Designing a nanobody against ZapA

An isoleucine on a strand of ZapA, a cell division protein from Thiofilum, offers a binder both a hydrophobic side chain and a backbone to pair with. The site also takes in a second strand near the N-terminus, nearby loops and a leucine on a helix.

Target sequence: MDNSINPVKVRILDKEFIIACPDGQQVALIDAAKRVDGEMRRLRDGGKIMGIDRIAIVVALNLAHELRNLQQSTVLSTDEHALHEQLQHLQDKLDWLLSQYNKNLPNTSS

Starting nanobody: EVQLVESGGGLVQAGDSLRLSCTASGRTLSTEIVAWFRQAPGKEREFVSVIQEKSGFTDYADSVRGRFSISADSAKNTVYLQMNSLKPEDTAVYYCAVLIPSVPFVIIWPSGDYHWGQGTQVTVSS

Predicted structure:
């Protein structure tokens, strides 16, 4: 079981954290920290939510909501594949009908 | 299974130096994230320093930065904490700890899941 981990420094709300990060995930971690920092700063600067723990909970809920919406979009893409298959079946049937039409057409070039 | 043994603690006077050692069995420390924590009587355990030899990463709590130095000797599977310019407020039980990465992103400081050593007492008299 390879468990390569690397310490990475990130900054959220002007506080430094040291995060143990799986190898190869450092860019993903830094990007995630920037996203979380941005969301937390927006809520703090808006003045509506008091306390860093409450701000963190709201950010987590909004990110979970965003994830759910992205998963819903993936489901719609899967439905588009089903539609594409139906369109392909229709085209196949049309090709078959055209084949029957040409087969039954009186030949004039004889 | 990891087992950690600290040594090098003792009674010293303010201004003195000590070097603590943490030797492991059952796991190679050079690839692990190894930390020192300390706990004074009646206080919560606090972070002191961290090293990962493989990556060359080290860091320190502000209260010890410039006075303490963390290092490793992979041949001896040992991590050291050199404590210089000791003060009475450095008096504590010092623990060696190895991080247990239980989730993809784990906060190393100020707390995490660790394998803990037994601790070694450091007492600094004025």
């Amino acid at each position: 079981m390879d468990n390569s981990i690397n310490p990475v420094k990130v900054r959220i709300l002007d506080k430094e954290f040291i995060i143990a990060c799986p190898d190869g995930q450092q860019v993903a971690l830094i990007d995630a920290a920037k996203r979380v920092d941005g969301e937390m700063r927006r809520l703090r600067d808006g003045g509506k939510i008091m306390g860093i723990d409450r701000i963190a909970i709201v950010v987590a809920l909004n990110l979970a909501h965003e994830l759910r919406n992205l998963q819903q979009s993936t489901v719609l893409s899967t439905d588009e594949h089903a539609l594409h298959e139906q369109l392909q079946h229709l085209q196949d049937k049309l090709d078959w009908l055209l084949s029957q039409y040409n087969k039954n057409l009186p030949n004039t070039s004889s | 299974e990891v087992q950690l043994v600290e040594s090098g603690g003792g009674l010293v006077q303010a201004g003195d130096s000590l070097r603590l050692s943490c030797t492991a069995s059952g796991r190679t420390l050079s690839t692990e994230i190894v930390a020192w924590f300390r706990q004074a009587p009646g206080k919560e355990r606090e972070f002191v320093s961290v090293i990962q030899e493989k990556s060359g990463f080290t860091d320190y709590a502000d209260s010890v930065r410039g006075r303490f130095s963390i290092s490793a000797d992979s041949a001896k599977n040992t991590v050291y904490l050199q404590m210089n310019s000791l003060k009475p407020e450095d008096t504590a039980v010092y623990y060696c700890a190895v991080l247990i990465p239980s989730v993809p992103f784990v906060i190393i400081w100020p707390s995490g899941d660790y394998h803990w050593g037994q601790g070694t007492q450091v007492t600094v008299s004025s």

That isoleucine is target I18. The binder's CDR3 runs beside it, while CDR1 and CDR2 cover target I5 and P7. Numbering is sequential along each chain and follows no antibody scheme, and all substitutions are in the binder. Every structure and effect on binding here is computed by a predictive model, not measured.

1. Q: Binder P104, in CDR3, only grazes target A20, C21 and P22. What does P104L do? A: It is predicted to strengthen binding and enters the parent sequence. L104 rests against target P22, and framework F47 meets target I18, although binder I108 loses some packing. Leucine's longer reach probably suits the proline ring.

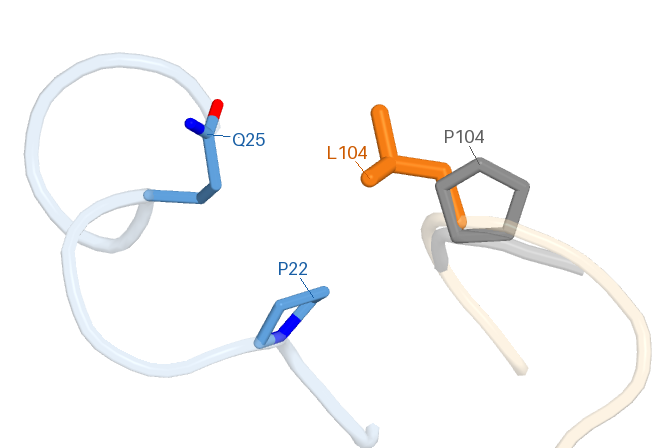
P104L beside target P22 and Q25, with the old side chain gray, the new one orange and target residues blue. The close-ups each come from a single predicted structure, whose polar contacts are dashed; the text goes by what most predictions agree on, which may be fewer bonds.

2. Q: Binder D59, in CDR2, forms a salt bridge with target K9 and touches I18. In CDR3, F105 covers target I19, C21, P22 and L29. How does D59E+F105L fare? A: It scores far below the parent sequence and is dropped. The binder cannot be placed reliably, and neither substitution can be blamed individually.

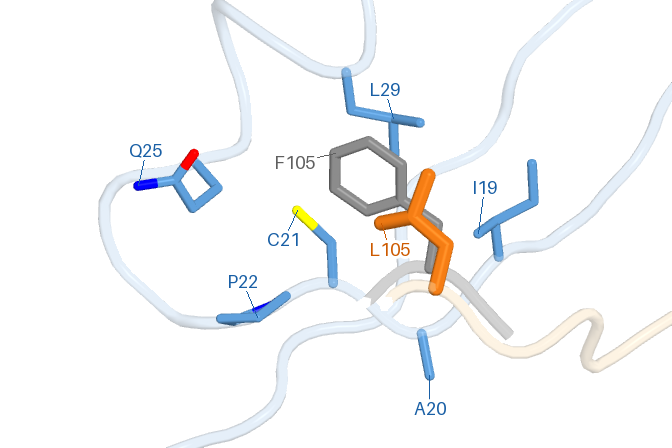
F105L with target I19, C21, P22 and L29.

3. Q: Binder Q52, in CDR2, hydrogen-bonds to the backbone of target I5 and leans on P7. What follows from Q52G? A: It is predicted to improve binding and is carried forward. G52 hardly reaches P7, but binder T31 now touches target S4 and pairs backbones with I5, while binder I33 meets target N6. Removing the side chain may let CDR1 settle against this strand.

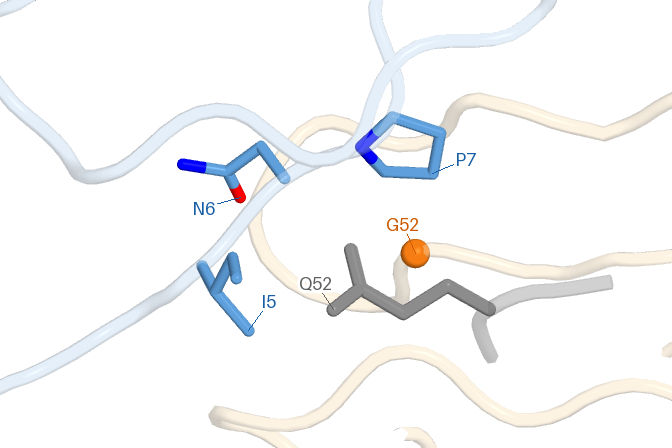
Q52G with target I5, N6 and P7.

4. Q: Binder I108, in CDR3, lies against target I18 and shares a backbone hydrogen bond with it. What about I108Y? A: The variant is a far poorer predicted binder and is discarded. No dependable pose emerges; perhaps tyrosine is too bulky for the paired strands.

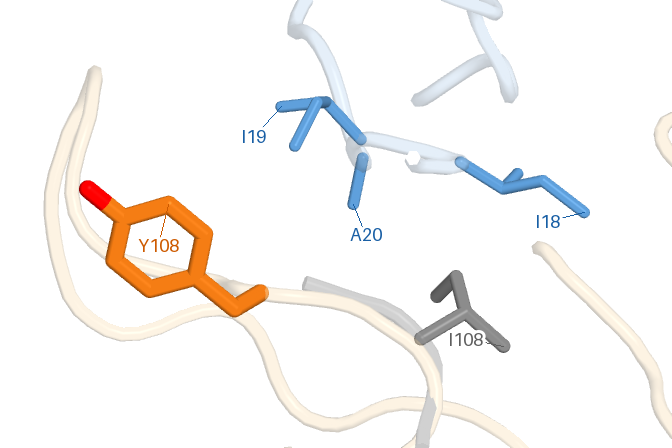
I108Y, overlaid on the earlier design's pose, with target I18, I19 and A20.

5. Q: Binder F105 now touches target Q25 as well as I19, C21, P22 and L29, and binder I108 holds target I18. What does F105Y+I108V do? A: It is predicted to be very harmful, so the parent sequence stands. Y105 keeps only I19 and L29, V108 adds target I19 and A20, and binder I107 loses target F17 and I19. The hydroxyl may fit this largely nonpolar patch poorly, though valine could contribute too.

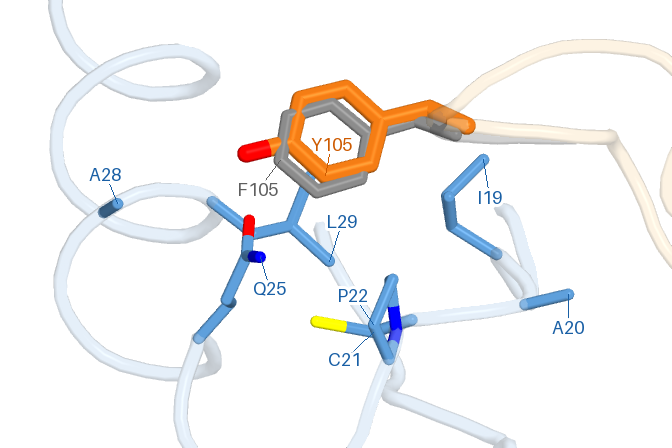
F105Y with target I19, C21, P22, Q25 and L29.

6. Q: Binder E32, in CDR1, skims target I5, while F57, in CDR2, spans target P7, K9 and I18. How does E32W+F57M compare? A: It scores about level and is not adopted. W32 stays peripheral, M57 lies on target N6 and P7, and binder S55 gains a hydrogen bond to N6. Binder K54 loses its salt bridge to target D23, so gains and losses may cancel.

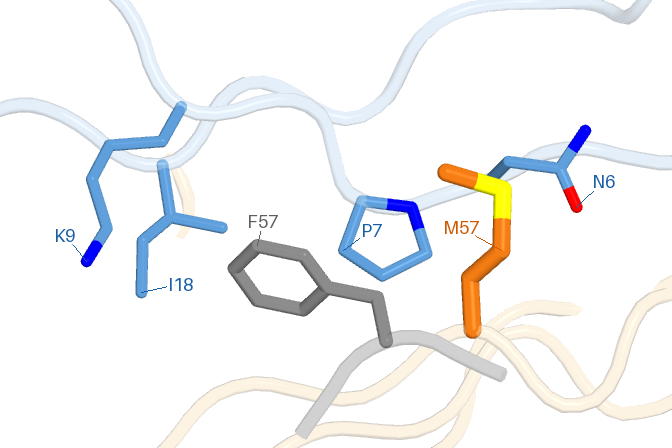
F57M with target N6, P7, K9 and I18.

7. Q: Binder D59 pairs with target K9 and contacts I18. What does D59E do alone? A: It is predicted to weaken binding, and aspartate stays. E59 keeps both interactions, so the contacts do not explain the drop. The longer side chain may be costlier to hold in place.

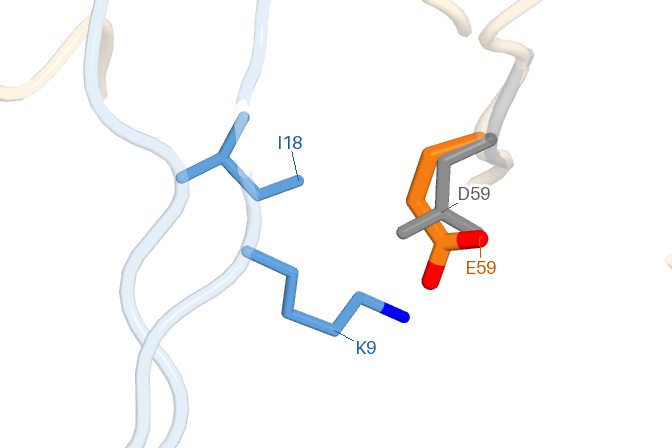
D59E with target K9 and I18, the old binder overlaid on the new pose.

8. Q: Binder F57 lies across target P7, K9 and I18, while S111, in CDR3, has no lasting target contact. What comes of F57V+S111G? A: The pair is predicted to be helpful, and both join the parent sequence. V57 touches only P7, and G111 remains unengaged. Binder V50 gains P7 and binder S55 hydrogen-bonds to target N6, while K54's bridge to target D23 goes. A smaller residue may let CDR2 sit closer, but the credit cannot be divided.

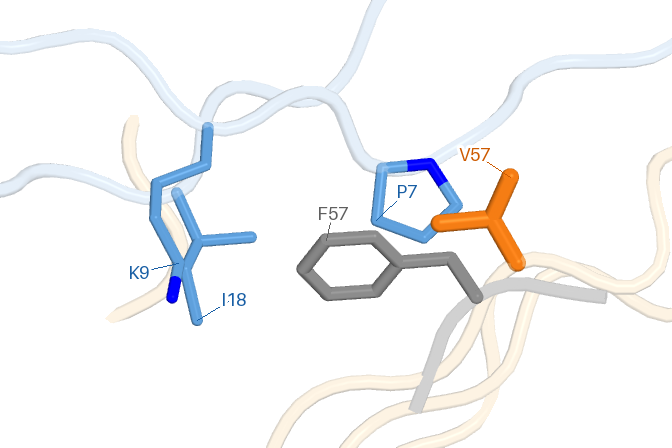
F57V with target P7, K9 and I18.

9. Q: Binder I108 meets target I18 through backbone pairing and packing. How does I108V fare alone? A: It scores below the parent sequence and is set aside. V108 keeps those interactions and adds target I19 and A20, but binder V50 loses target P7 and I18, and binder I107 loses I19. The shorter side chain seems to shift the fit at its neighbours' expense.

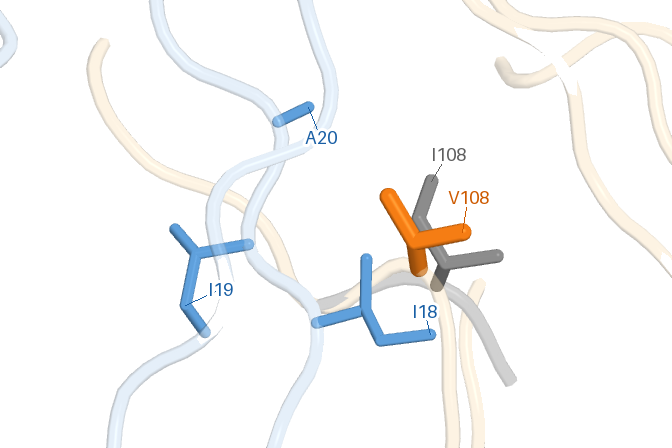
I108V with target I18, I19 and A20.

10. Q: Binder V57 sits against target P7. What does V57S change? A: It is predicted to be harmless but brings no gain, so valine stays. S57 still touches P7, suggesting that this contact does not require a hydrophobic side chain.

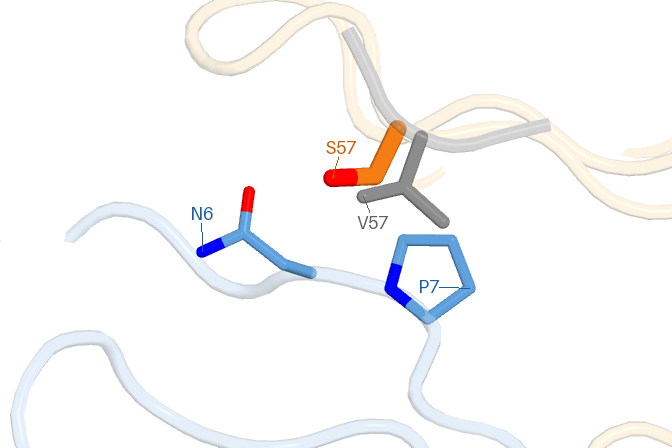
V57S with target N6 and P7.

11. Q: Binder F105 contacts target I19, C21, P22, Q25 and L29. What happens with F105V? A: It is predicted to impair binding severely and is dropped. The binder's placement becomes uncertain. Valine is hydrophobic, but probably too short to reach from the target's strand to its helix.

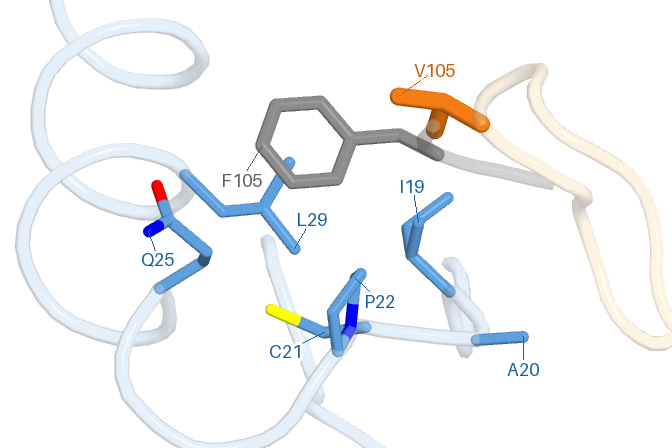
F105V with target I19, C21, P22, Q25 and L29.

12. Q: Binder V50, in CDR2, touches target P7 and I18, and I107, in CDR3, touches target F17 and I19. What about V50Y+I107L? A: It scores far below the parent sequence, which is retained. Both new residues keep those partners, but binder I33, F47 and S55 lose interactions with target A20, I18 and N6 respectively. Despite gains elsewhere, added bulk or altered branching may distort the fit.

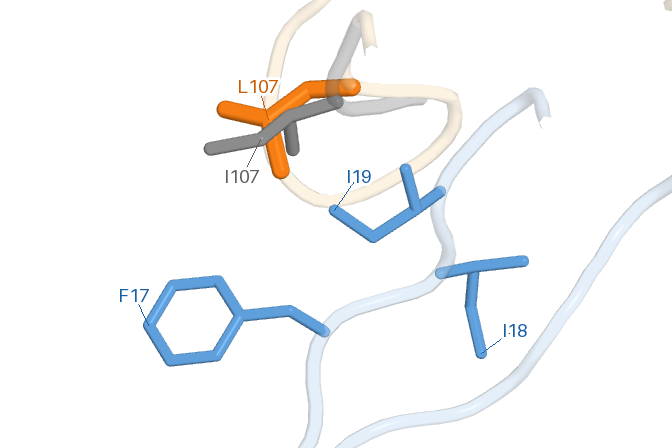
I107L with target F17, I18 and I19.

13. Q: Binder I51, in CDR2, has only a glancing contact with target P7. What does I51V do? A: Predicted binding is about unchanged, and isoleucine stays. V51 is just as marginal, which probably explains the indifference.

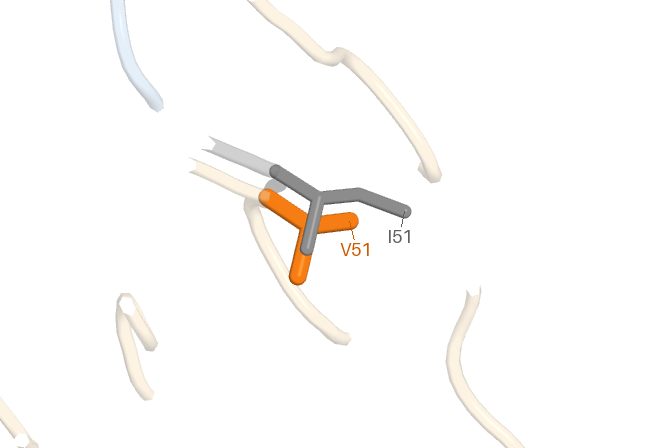
I51V, with no target residue near enough to draw.

14. Q: Binder G52 just brushes target N6 and P7. How does G52Q fare in the present parent sequence? A: It is predicted to be harmful, so glycine remains. Q52 regains P7 and its hydrogen bond to target I5, but binder T31 loses target S4 and I5, and binder K54 loses its packing on target D2. This supports the idea that glutamine obstructs a better backbone pairing.

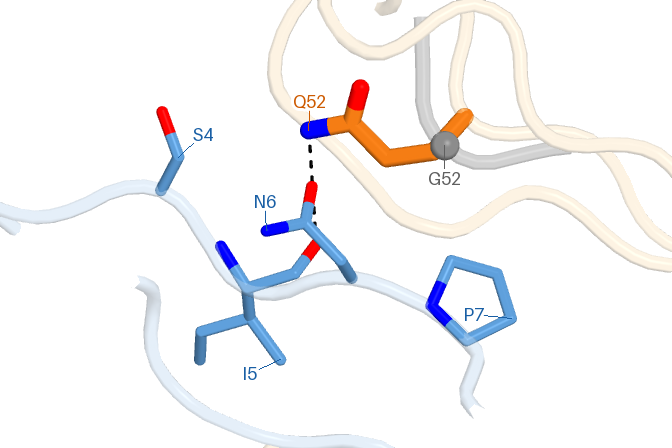
G52Q with target S4, I5, N6 and P7.

15. Q: In CDR3, P101 rests on target I5 and L104 on target P22. What follows from P101E+L104N? A: The result is a poorer predicted binder and is not kept. E101 has no stable contact, and N104 scarcely reaches target A20 and P22. Polar side chains likely suit these nonpolar partners less well, though either substitution could be responsible.

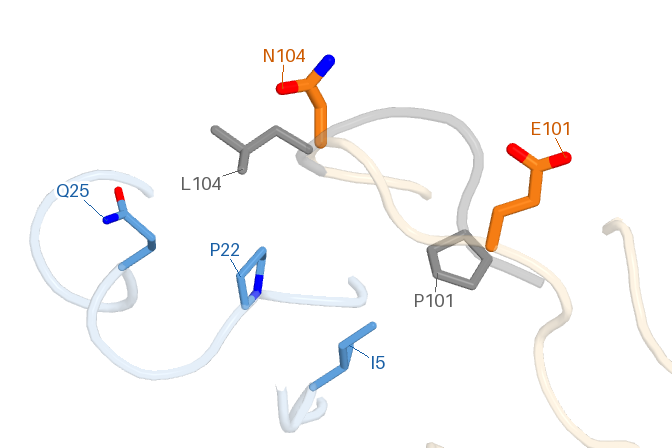
P101E+L104N with target I5, P22 and Q25.

16. Q: Binder D59 engages target K9 and I18, and binder F105 covers the patch around target I19 and L29. What does D59L+F105K do? A: It is predicted to weaken binding greatly and is discarded. There is no trustworthy pose to inspect. Leucine cannot form the salt bridge, and lysine brings charge to a mostly hydrophobic surface; either or both may matter.

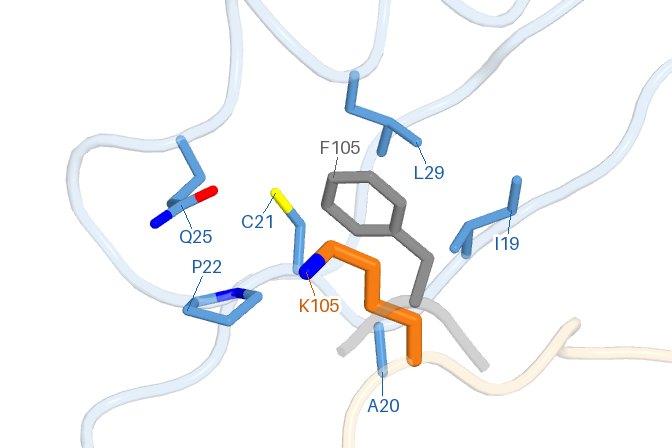
F105K with target I19, C21, P22, Q25 and L29.

17. Q: Binder I51 lies at the fringe of target P7. How does I51Q compare? A: It scores about the same as the parent sequence and is not taken up. Q51 remains at the fringe, and binder K54 loses its packing on target D2. Position 51 appears to contribute little directly.

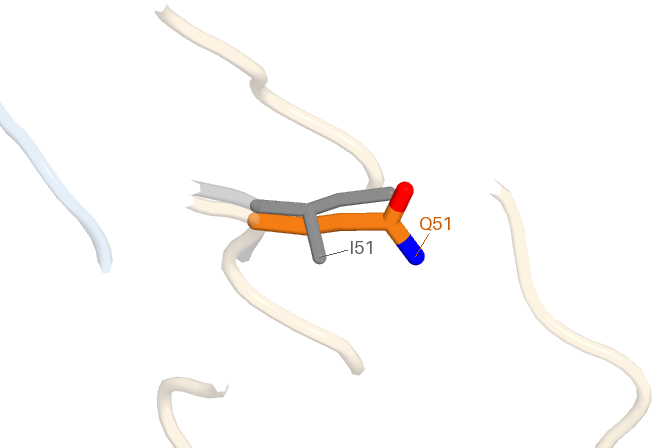
I51Q, with no target residue close enough to show.

18. Q: Binder F105 nestles among target I19, C21, P22, Q25 and L29. What comes of F105N? A: The variant is a far poorer predicted binder, and phenylalanine stays. No reliable complex is modelled. A small polar amide presumably cannot replace the ring's broad nonpolar face.

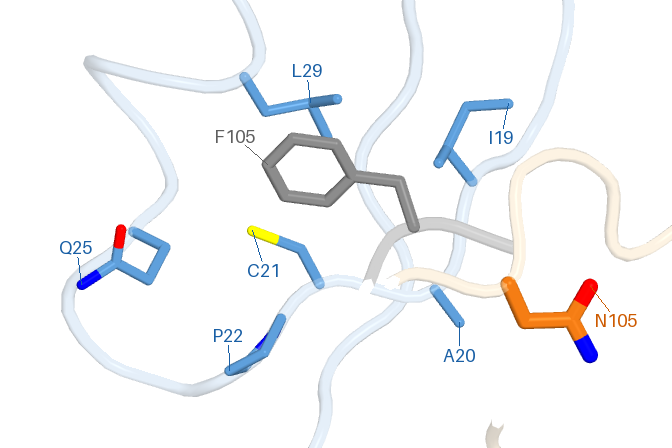
F105N with target I19, C21, P22, Q25 and L29.

The best design carries Q52G+F57V+P104L+S111G. It is a far better predicted binder than the start, with moderate confidence in its modelled interface.

Final sequence: EVQLVESGGGLVQAGDSLRLSCTASGRTLSTEIVAWFRQAPGKEREFVSVIGEKSGVTDYADSVRGRFSISADSAKNTVYLQMNSLKPEDTAVYYCAVLIPSVLFVIIWPGGDYHWGQGTQVTVSS

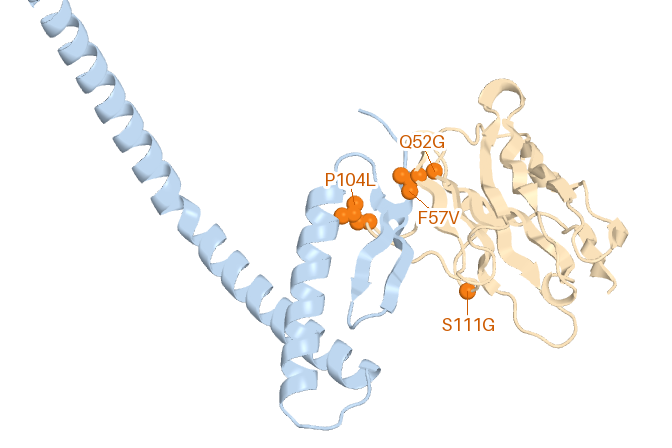
The final complex, with the target pale blue, the binder pale orange and side chains that differ from the start as orange spheres.

The predictions favor a CDR3 that pairs with the target's strand, joining the backbones of binder V106 and I108 to target A20 and I18, with binder I107 against target F17 and I19. They favor phenylalanine at binder position 105, isoleucine at 108, leucine at 104 and probably a nonpolar residue at 101. In CDR2, they prefer aspartate at 59, facing target K9, and glycine at 52, which appears to let binder T31 pair with target I5. Positions 51 and 57 are tolerant. They argue against smaller or polar residues at 105, tyrosine or valine at 108, glutamate at 59, glutamine at 52 and the combination V50Y+I107L.